# An antibody Fv against resolvase, mutation by mutation

The binder covered a patch of resolvase where a leucine-bearing helix lay beside strands carrying a mix of hydrophobic, polar and acidic side chains.

Target sequence: MSFILARQISSKKHMKRWRINIAKKSKTKGSSYELKIAKLLTSWWGGGNFSRVPASGGLHWGTDQRVAGDIVPPPEAEFPFVIECKKREEWTMDHILLDIGQPKDWWAQVVNDARRVKLVPILIFSRNRAKDFIMLPYTSEMYDKLNKVDKSAMITTVSIKNIRDEIQLFDVIVSTYESLTQVPIPEVKEYASSVDWDRYKGEYE

Starting Fv: VH: DVQLQQSGAELVRPGASVKLSCKASGYTFTHQFMHWVKQTPVHGLEWIGAIFPKFGVSAYSQKFKGKATKTADKSSSTAYMELRSLTSEDSAVYYCTIKKTPQSGLDYWGQGTLVTVSS VL: DIVMTQSPKSMSMSVGERVTLSCKASENHVLLVSWYQQKPEQSPKLLIYGISKRYTGVPDRFTGSGSATDFTLTLSSVQAEDLADYYCGQTLQRRVTFGAGTKLELK

Structure prediction before any mutation:
Amino acid sequence: MSFILARQISSKKHMKRWRINIAKKSKTKGSSYELKIAKLLTSWWGGGNFSRVPASGGLHWGTDQRVAGDIVPPPEAEFPFVIECKKREEWTMDHILLDIGQPKDWWAQVVNDARRVKLVPILIFSRNRAKDFIMLPYTSEMYDKLNKVDKSAMITTVSIKNIRDEIQLFDVIVSTYESLTQVPIPEVKEYASSVDWDRYKGEYE
Amino acid sequence: DVQLQQSGAELVRPGASVKLSCKASGYTFTHQFMHWVKQTPVHGLEWIGAIFPKFGVSAYSQKFKGKATKTADKSSSTAYMELRSLTSEDSAVYYCTIKKTPQSGLDYWGQGTLVTVSS
Amino acid sequence: DIVMTQSPKSMSMSVGERVTLSCKASENHVLLVSWYQQKPEQSPKLLIYGISKRYTGVPDRFTGSGSATDFTLTLSSVQAEDLADYYCGQTLQRRVTFGAGTKLELK
Repeated sequence: MSFILARQISSKKHMKRWRINIAKKSKTKGSSYELKIAKLLTSWWGGGNFSRVPASGGLHWGTDQRVAGDIVPPPEAEFPFVIECKKREEWTMDHILLDIGQPKDWWAQVVNDARRVKLVPILIFSRNRAKDFIMLPYTSEMYDKLNKVDKSAMITTVSIKNIRDEIQLFDVIVSTYESLTQVPIPEVKEYASSVDWDRYKGEYE
Repeated sequence: DVQLQQSGAELVRPGASVKLSCKASGYTFTHQFMHWVKQTPVHGLEWIGAIFPKFGVSAYSQKFKGKATKTADKSSSTAYMELRSLTSEDSAVYYCTIKKTPQSGLDYWGQGTLVTVSS
Repeated sequence: DIVMTQSPKSMSMSVGERVTLSCKASENHVLLVSWYQQKPEQSPKLLIYGISKRYTGVPDRFTGSGSATDFTLTLSSVQAEDLADYYCGQTLQRRVTFGAGTKLELK
């Protein structure tokens, strides 16, 4: 009786710890890509160091910094974007072009983050041995700037469903992070201050 | 100026196949979806499908899966659509068309290709 | 796929009349609604996109409107040159669907 019960309790406790260890490994992989992107943003934007959002939920941050996606900009940078970072192997460009699969979920995530802090969403995503791709709201002006330096830049529409199962449409540019850094920062700031990216503003308040 | 030049009219027998072409100019052919649309007096305009030439990515209307196959030749900026196992119901005018920007509708159309399936 | 239900199938009118064509979508929030004009032996021509935006060169008498599932094309004063077939259409997820069309005829 006691040996059998002790083995059952120990087995359940071992399985719980195993699941916890798997979750930690997954966060460490996501944290590695977030750190890469934070370093890239630091080198590009200026105004101080960008960092990743801490994985633990116990620390108190300023409200704006805590809810700003995967990347924490330095306060002096006046960074107008919310960044979500995804490095995954199960996606292809076909998914983006056909508006299917995981990239739609990632876009929904960054849209929700951007809505909370009233900033402009950018999704940064990749897979092993690939460029750092970006997805950001479409304007003809920004597309023209990106297309001059990235002949593979594309325009597409992403549809997502909200919690009420209603379809929401977003016109986006798909390009590379490298190409975005070749657009002068004052022009990136102008884009961010003028883009009207959320047709559904007010429907979720 | 965007131009879509389609191949000439086809008179074909039931059971045969036909391959239609659409030569594009005036835009970056590889980076826009090329759409194909069927028109008959009975059904009006019906979307067949689209292809993104750079990657060969295709979408099809469920009705036309198995009937139509789309390809693209990037070096000649030409899209193709093959219709197989033709019947009299495939007699129609076929258009190629594009959306030049994501905000617009289908703003550029080819002149159309008449396909007549007759025994 | 989103179904676009267009009405009426045809209508007869006189020059100068106000005409309203209807198109209903099977789903809400169809924001990429467009209207096309097709004259005999011609390719379709884009008139209205984004529900209500007039394409370049389209006369002011053409007005698109609508919300949710109900969309309309209004001709404020029909001209003889407006006699044609009219189609509504939408694009979502790179997929296109058209209404069955409305024929405008001279009375």

Structures and outcomes were computed, not measured, with each effect coming from a comparison of predicted interfaces. Each round was built on the best design so far, the reference, and judged against it. Numbering runs sequentially along each chain rather than by an antibody scheme. Binder residues are marked heavy or light, and unmarked residues belong to the target.

## Round 1: heavy H31N and F33L

In CDR-H1, heavy H31 hydrogen-bonded to the K151 backbone and rested against S152 and M154, while heavy F33 covered L97. Binding after heavy H31N and F33L was predicted to be greatly reduced, and the pair was dropped. No reliable pose emerged, and neither mutation could be singled out.

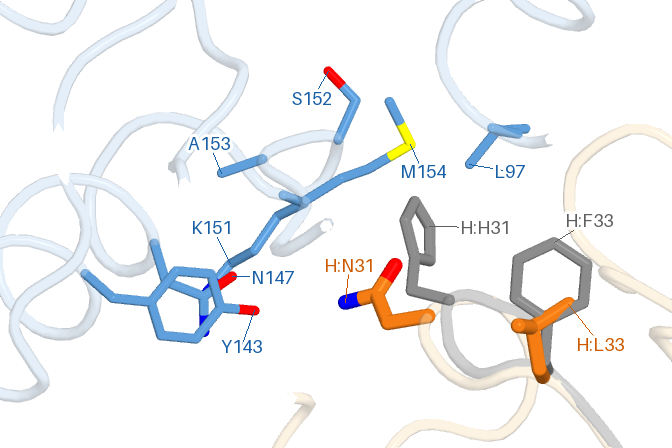
Heavy H31N and F33L overlaid on the earlier pose near L97, K151 and M154, with old side chains gray, new ones orange and target residues blue. Throughout, dashed lines are the polar contacts of just the one model drawn; some don't hold up in repeat predictions, and the text doesn't count them.

## Round 2: heavy P102T and light L31W

Heavy P102 in CDR-H3 touched I155, and light L31 in CDR-L1 touched L169. Once they became threonine and tryptophan, respectively, the modelled interaction was weakened, and the reference stood. The pose was uncertain. Tryptophan may have been too bulky beside L169, though threonine could also have altered the heavy loop.

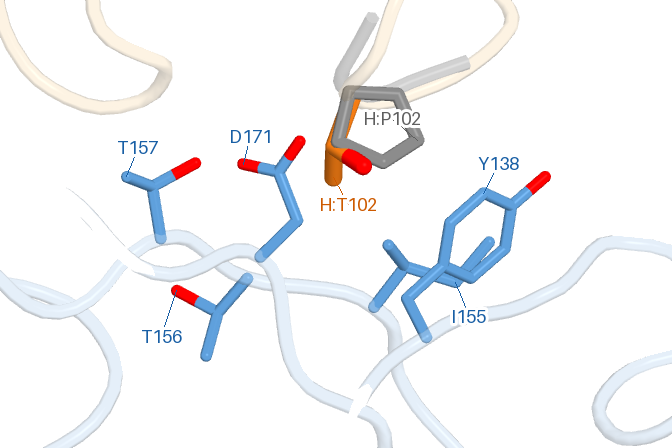
Heavy P102T overlaid on the earlier pose near I155, T157 and D171.

## Round 3: heavy F33Y and F52R

Heavy F33 and heavy F52, the latter in CDR-H2, both lay against L97, and heavy F52 also reached M154. The computed effect of heavy F33Y and F52R on binding was strongly unfavorable, and both were discarded. The complex could not be placed with confidence. A hydroxyl and a charge were plausibly poor partners for this greasy surface.

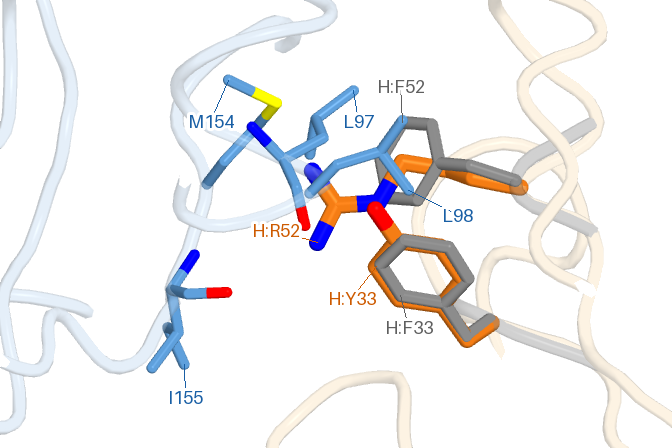
Heavy F33Y and F52R overlaid on the earlier pose near L97, L98 and M154.

## Round 4: heavy F55L and S58N

In CDR-H2, heavy F55 spanned M93, L97 and M154, whereas heavy S58 only grazed L98. Predicted binding after heavy F55L and S58N was reduced, so neither was kept. No dependable pose was found. Leucine may have covered less surface than the ring, but the mutations were not separated.

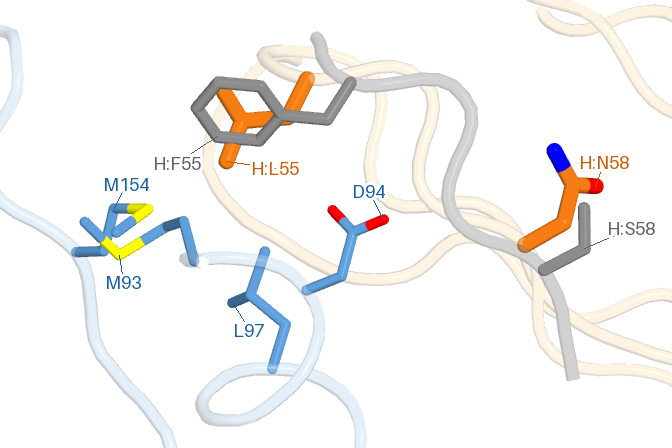
Heavy F55L and S58N near M93, L97 and M154.

## Round 5: light Q93N

Light Q93 in CDR-L3 leaned on D99. Once it was shortened to asparagine, the predicted interaction stayed about the same, and the reference was retained. Light N93 had no steady target contact, suggesting that the glutamine's touch had contributed little.

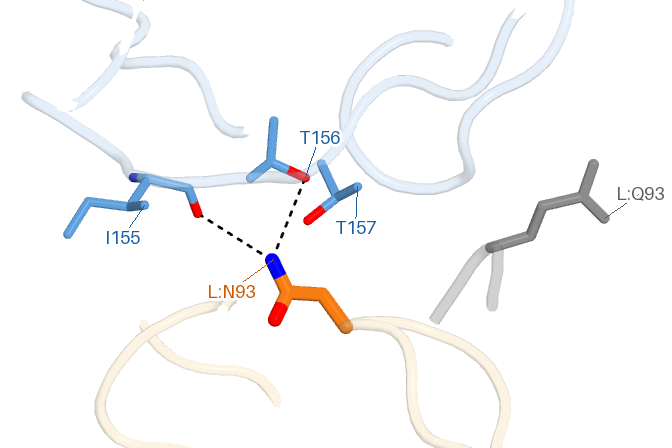
Light Q93N near I155, T156 and T157, with the old binder overlaid on the new pose.

## Round 6: heavy P102R and light L92I

Heavy P102 sat against I155, and light L92 in CDR-L3 against L169. The modelled effect of heavy P102R and light L92I on binding was very unfavorable, and they were set aside. With no trustworthy pose, the cause stayed open: a long charged side chain or altered branching could each have disturbed the fit.

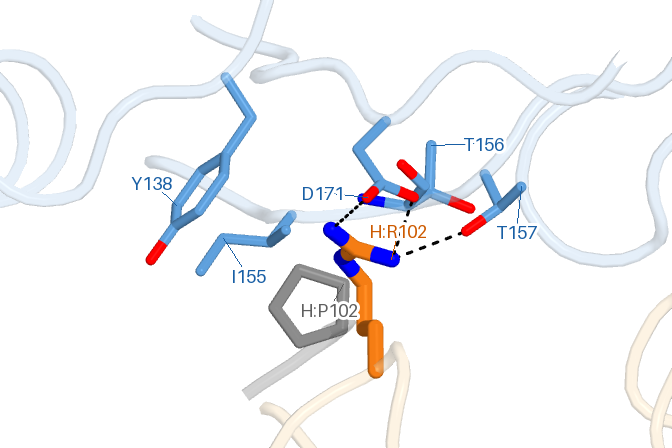
Heavy P102R near I155, T157 and D171.

## Round 7: light L31I

Light L31 was among the leucines gathered around L169. Binding after light L31I was predicted to improve, and this variant became the reference. The isoleucine kept the L169 contact, and light Q93 gained a hydrogen bond to the D99 backbone. Moving the branch without adding bulk may have seated the light chain a little differently.

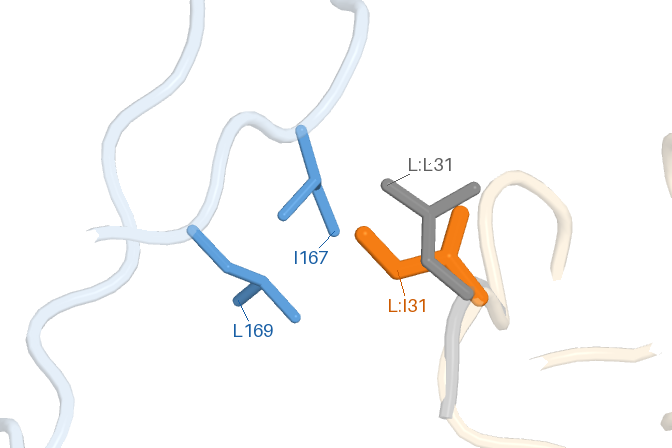
Light L31I near I167 and L169, with the old binder overlaid on the new pose.

## Round 8: heavy F55T

Heavy F55 bridged the helix at M93 and L97 and the strand at M154. Once it became threonine, the computed interaction was severely undermined, and the mutation was rejected. No convincing pose remained. This lone change, consistent with round 4, suggested that the site needed a large hydrophobic side chain.

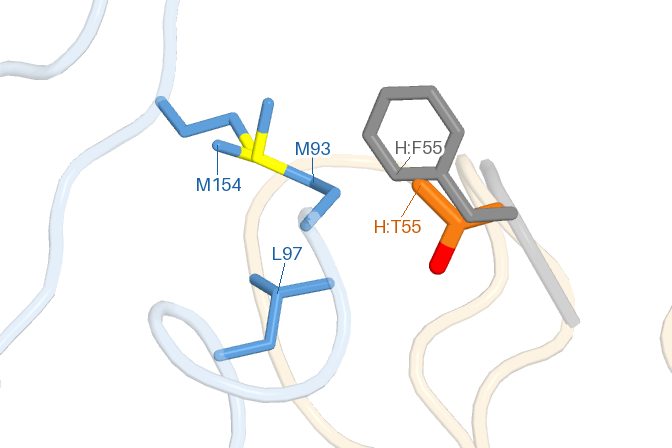
Heavy F55T overlaid on the earlier pose near M93, L97 and M154.

## Round 9: heavy T28D and F52Y

Heavy T28 in CDR-H1 had no stable target contact, while heavy F52 lay on L97. The predicted effect of heavy T28D and F52Y on binding was strongly unfavorable, leaving the reference in place. The pose was unresolved. A hydroxyl stranded against nonpolar atoms was a possible cause, though it was not tested alone.

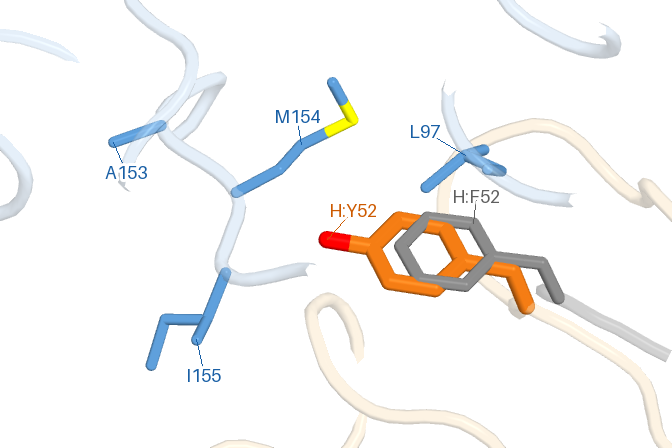
Heavy F52Y near L97, A153 and M154.

## Round 10: heavy V57A and A59W, light L92Y and Q93H

In CDR-H2, heavy V57 contacted D94, L97 and L98, and heavy A59 brushed L98. Light L92 touched L169, and light Q93 bonded to the D99 backbone. Modelled binding after heavy V57A and A59W with light L92Y and Q93H fell sharply, and none was kept. No pose was credible. Lost packing or crowding by the new rings could have been responsible.

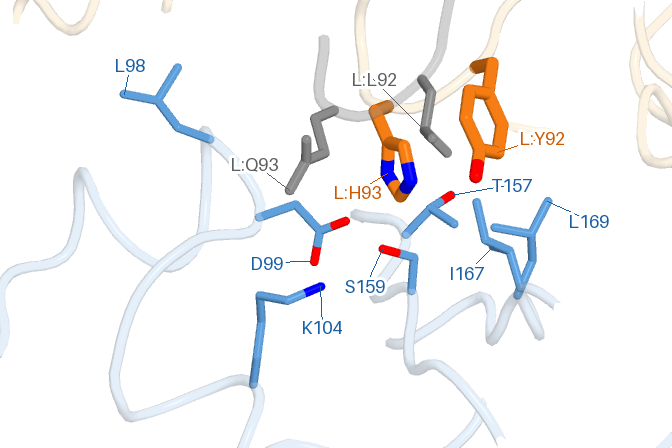
Light L92Y and Q93H near D99, I167 and L169.

## Round 11: heavy T28D and H31N

Heavy T28 made no lasting contact, while heavy H31 bonded to the K151 backbone and touched S152 and M154. Once heavy T28D and H31N were made, the predicted interaction was strengthened, and both entered the reference.

Heavy D28 still made no steady contact, and heavy N31 traded the histidine's contacts for a hydrogen bond to Y143. Heavy K54 gained a bond to the A153 backbone, and heavy Q103 one to R199. Heavy F55 exchanged M93 for S152, and heavy P102 loosened from I155 and D171. The compact amide may have allowed this resettling, but the gain belonged to the pair. In hindsight, heavy F33L and F52Y became the likelier liabilities in rounds 1 and 9.

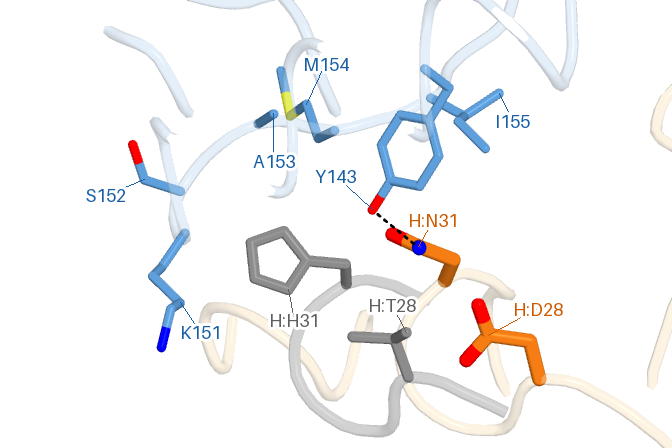
Heavy T28D and H31N near Y143, K151 and M154.

## Round 12: heavy F52Y and K54G

Heavy F52 rested on L97, and its CDR-H2 neighbor heavy K54 hydrogen-bonded to Y143 and the A153 backbone. The computed effect of heavy F52Y and K54G on binding was highly unfavorable, and both were dropped. No firm pose appeared. Glycine removed the lysine's reach, and tyrosine again brought a hydroxyl to a nonpolar contact, so either could have mattered.

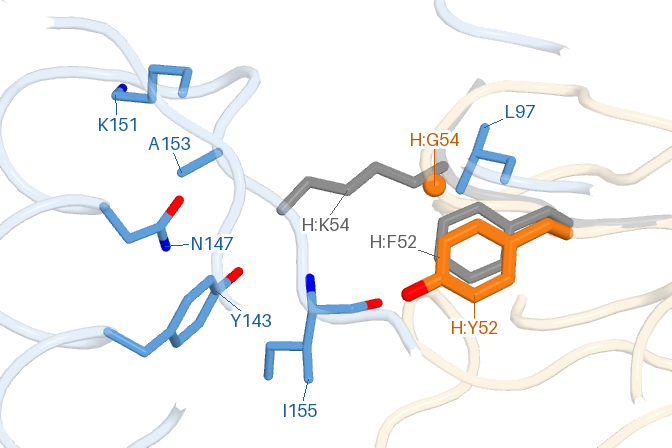
Heavy F52Y and K54G overlaid on the earlier pose near L97, Y143 and A153.

## Round 13: heavy F33Y and F55D, light H29R and R94Y

Heavy F33 covered L97 and L98, and heavy F55 covered L97, S152 and M154. Light H29 in CDR-L1 touched D165. Light R94 in CDR-L3 hydrogen-bonded to T156 and the backbones of L97 and T157. Binding after heavy F33Y and F55D with light H29R and R94Y was predicted to be far weaker, and the reference held.

The Fv adopted a different pose. Heavy Y33 bonded to D171 and R199, heavy D55 formed a salt bridge with R199, light R29 bonded to Y143 and N147, and light Y94 lay on D171. These contacts apparently could not replace the original grip around L97.

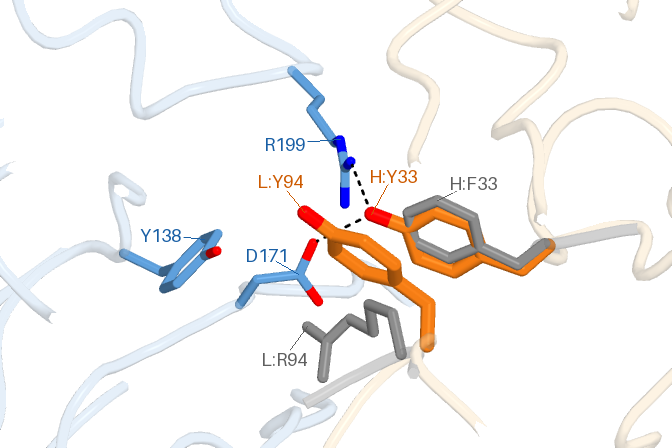
Heavy F33Y and light R94Y near Y138, D171 and R199, with the old binder overlaid on the new pose.

## Round 14: heavy T101H, P102G and Q103T, light Q93N

In CDR-H3, heavy T101 had no steady partner, heavy P102 skimmed T157 and D171, and heavy Q103 touched L169 and bonded to R199. Light Q93 held the D99 backbone. Once heavy T101H, P102G and Q103T and light Q93N were made, the modelled interaction was strengthened, and all were carried forward.

Heavy H101 settled against I155, heavy G102 only grazed D171 and R199, and heavy T103 had no stable contact. Light N93 met I100. Heavy N31 gained packing and a backbone hydrogen bond at I155, and heavy K54 bonded to the K151 backbone. Light H29 left D165, and light I31 left I167 and L169. A more flexible loop may have let the heavy chain close around I155, though no mutation could be credited individually.

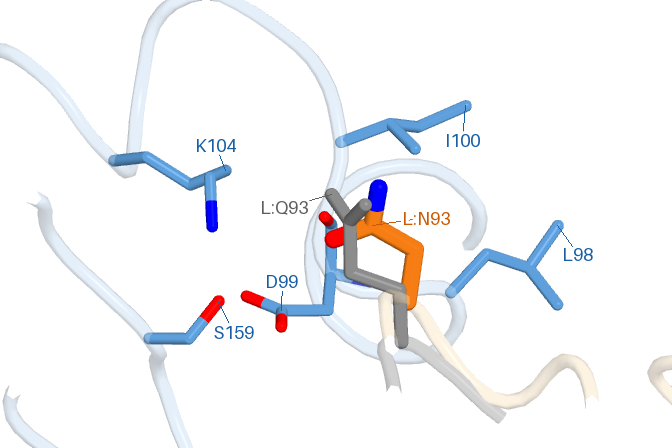
Light Q93N near L98, D99 and I100.

## Round 15: heavy S58T and light R94Y

Heavy S58 just reached L98. Light R94 lay on L98 and bonded to T156 and the L97 and T157 backbones. The predicted effect of heavy S58T and light R94Y on binding was strongly unfavorable, and neither was adopted. Heavy T58 had no steady contact, light Y94 kept only the L98 packing, and light V30 lost D165. The missing hydrogen bonds were the likeliest cause, since tyrosine lacks arginine's multiple donors, though the mutation was not isolated.

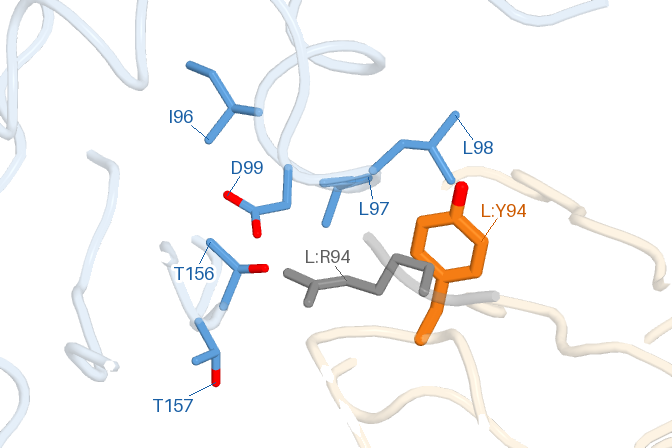
Light R94Y near L97, L98, T156 and T157.

## The resulting design

The best design came from round 14 and carried heavy T28D, H31N, T101H, P102G and Q103T with light L31I and Q93N. Its interface was confidently modelled, and its predicted binding was far better than at the start.

Final Fv: VH: DVQLQQSGAELVRPGASVKLSCKASGYDFTNQFMHWVKQTPVHGLEWIGAIFPKFGVSAYSQKFKGKATKTADKSSSTAYMELRSLTSEDSAVYYCTIKKHGTSGLDYWGQGTLVTVSS VL: DIVMTQSPKSMSMSVGERVTLSCKASENHVILVSWYQQKPEQSPKLLIYGISKRYTGVPDRFTGSGSATDFTLTLSSVQAEDLADYYCGQTLNRRVTFGAGTKLELK

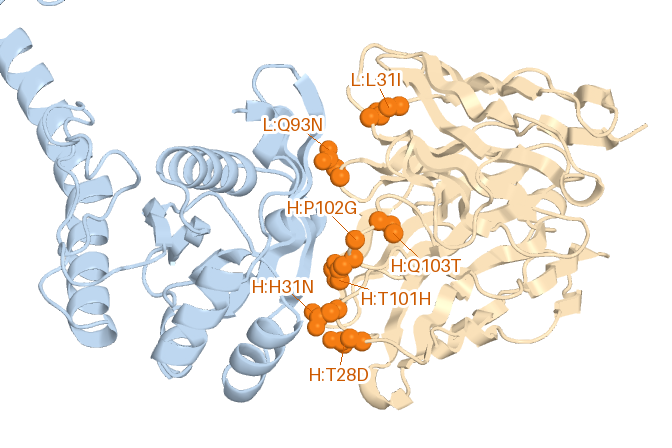
The final complex, with the target pale blue, the binder pale orange and side chains that differ from the start as orange spheres.

## What this target wants

The predictions favored a hydrophobic cover over L97, L98 and M154, supplied by phenylalanines at heavy 33, 52 and 55 and valine at heavy 57. Around it, they favored hydrogen-bond donors able to reach exposed backbone: light R94 at L97 and T157, heavy K54 at K151 and A153, and heavy N31 at I155. The latter two also bonded to Y143.

The favored CDR-H3 had histidine against I155, followed by small residues. On the light chain, modest aliphatic side chains suited the D165 to L169 stretch, with light V30 and L32 making the final contacts and isoleucine preferred to leucine at light 31.

The predictions disfavored shrinking the heavy phenylalanines or making them polar, even with tyrosine, as well as adding bulky rings near L169 or removing the donors at heavy 54 and light 94. Of these warnings, only heavy F55T was tested alone, and the rest were inferred from combined mutations.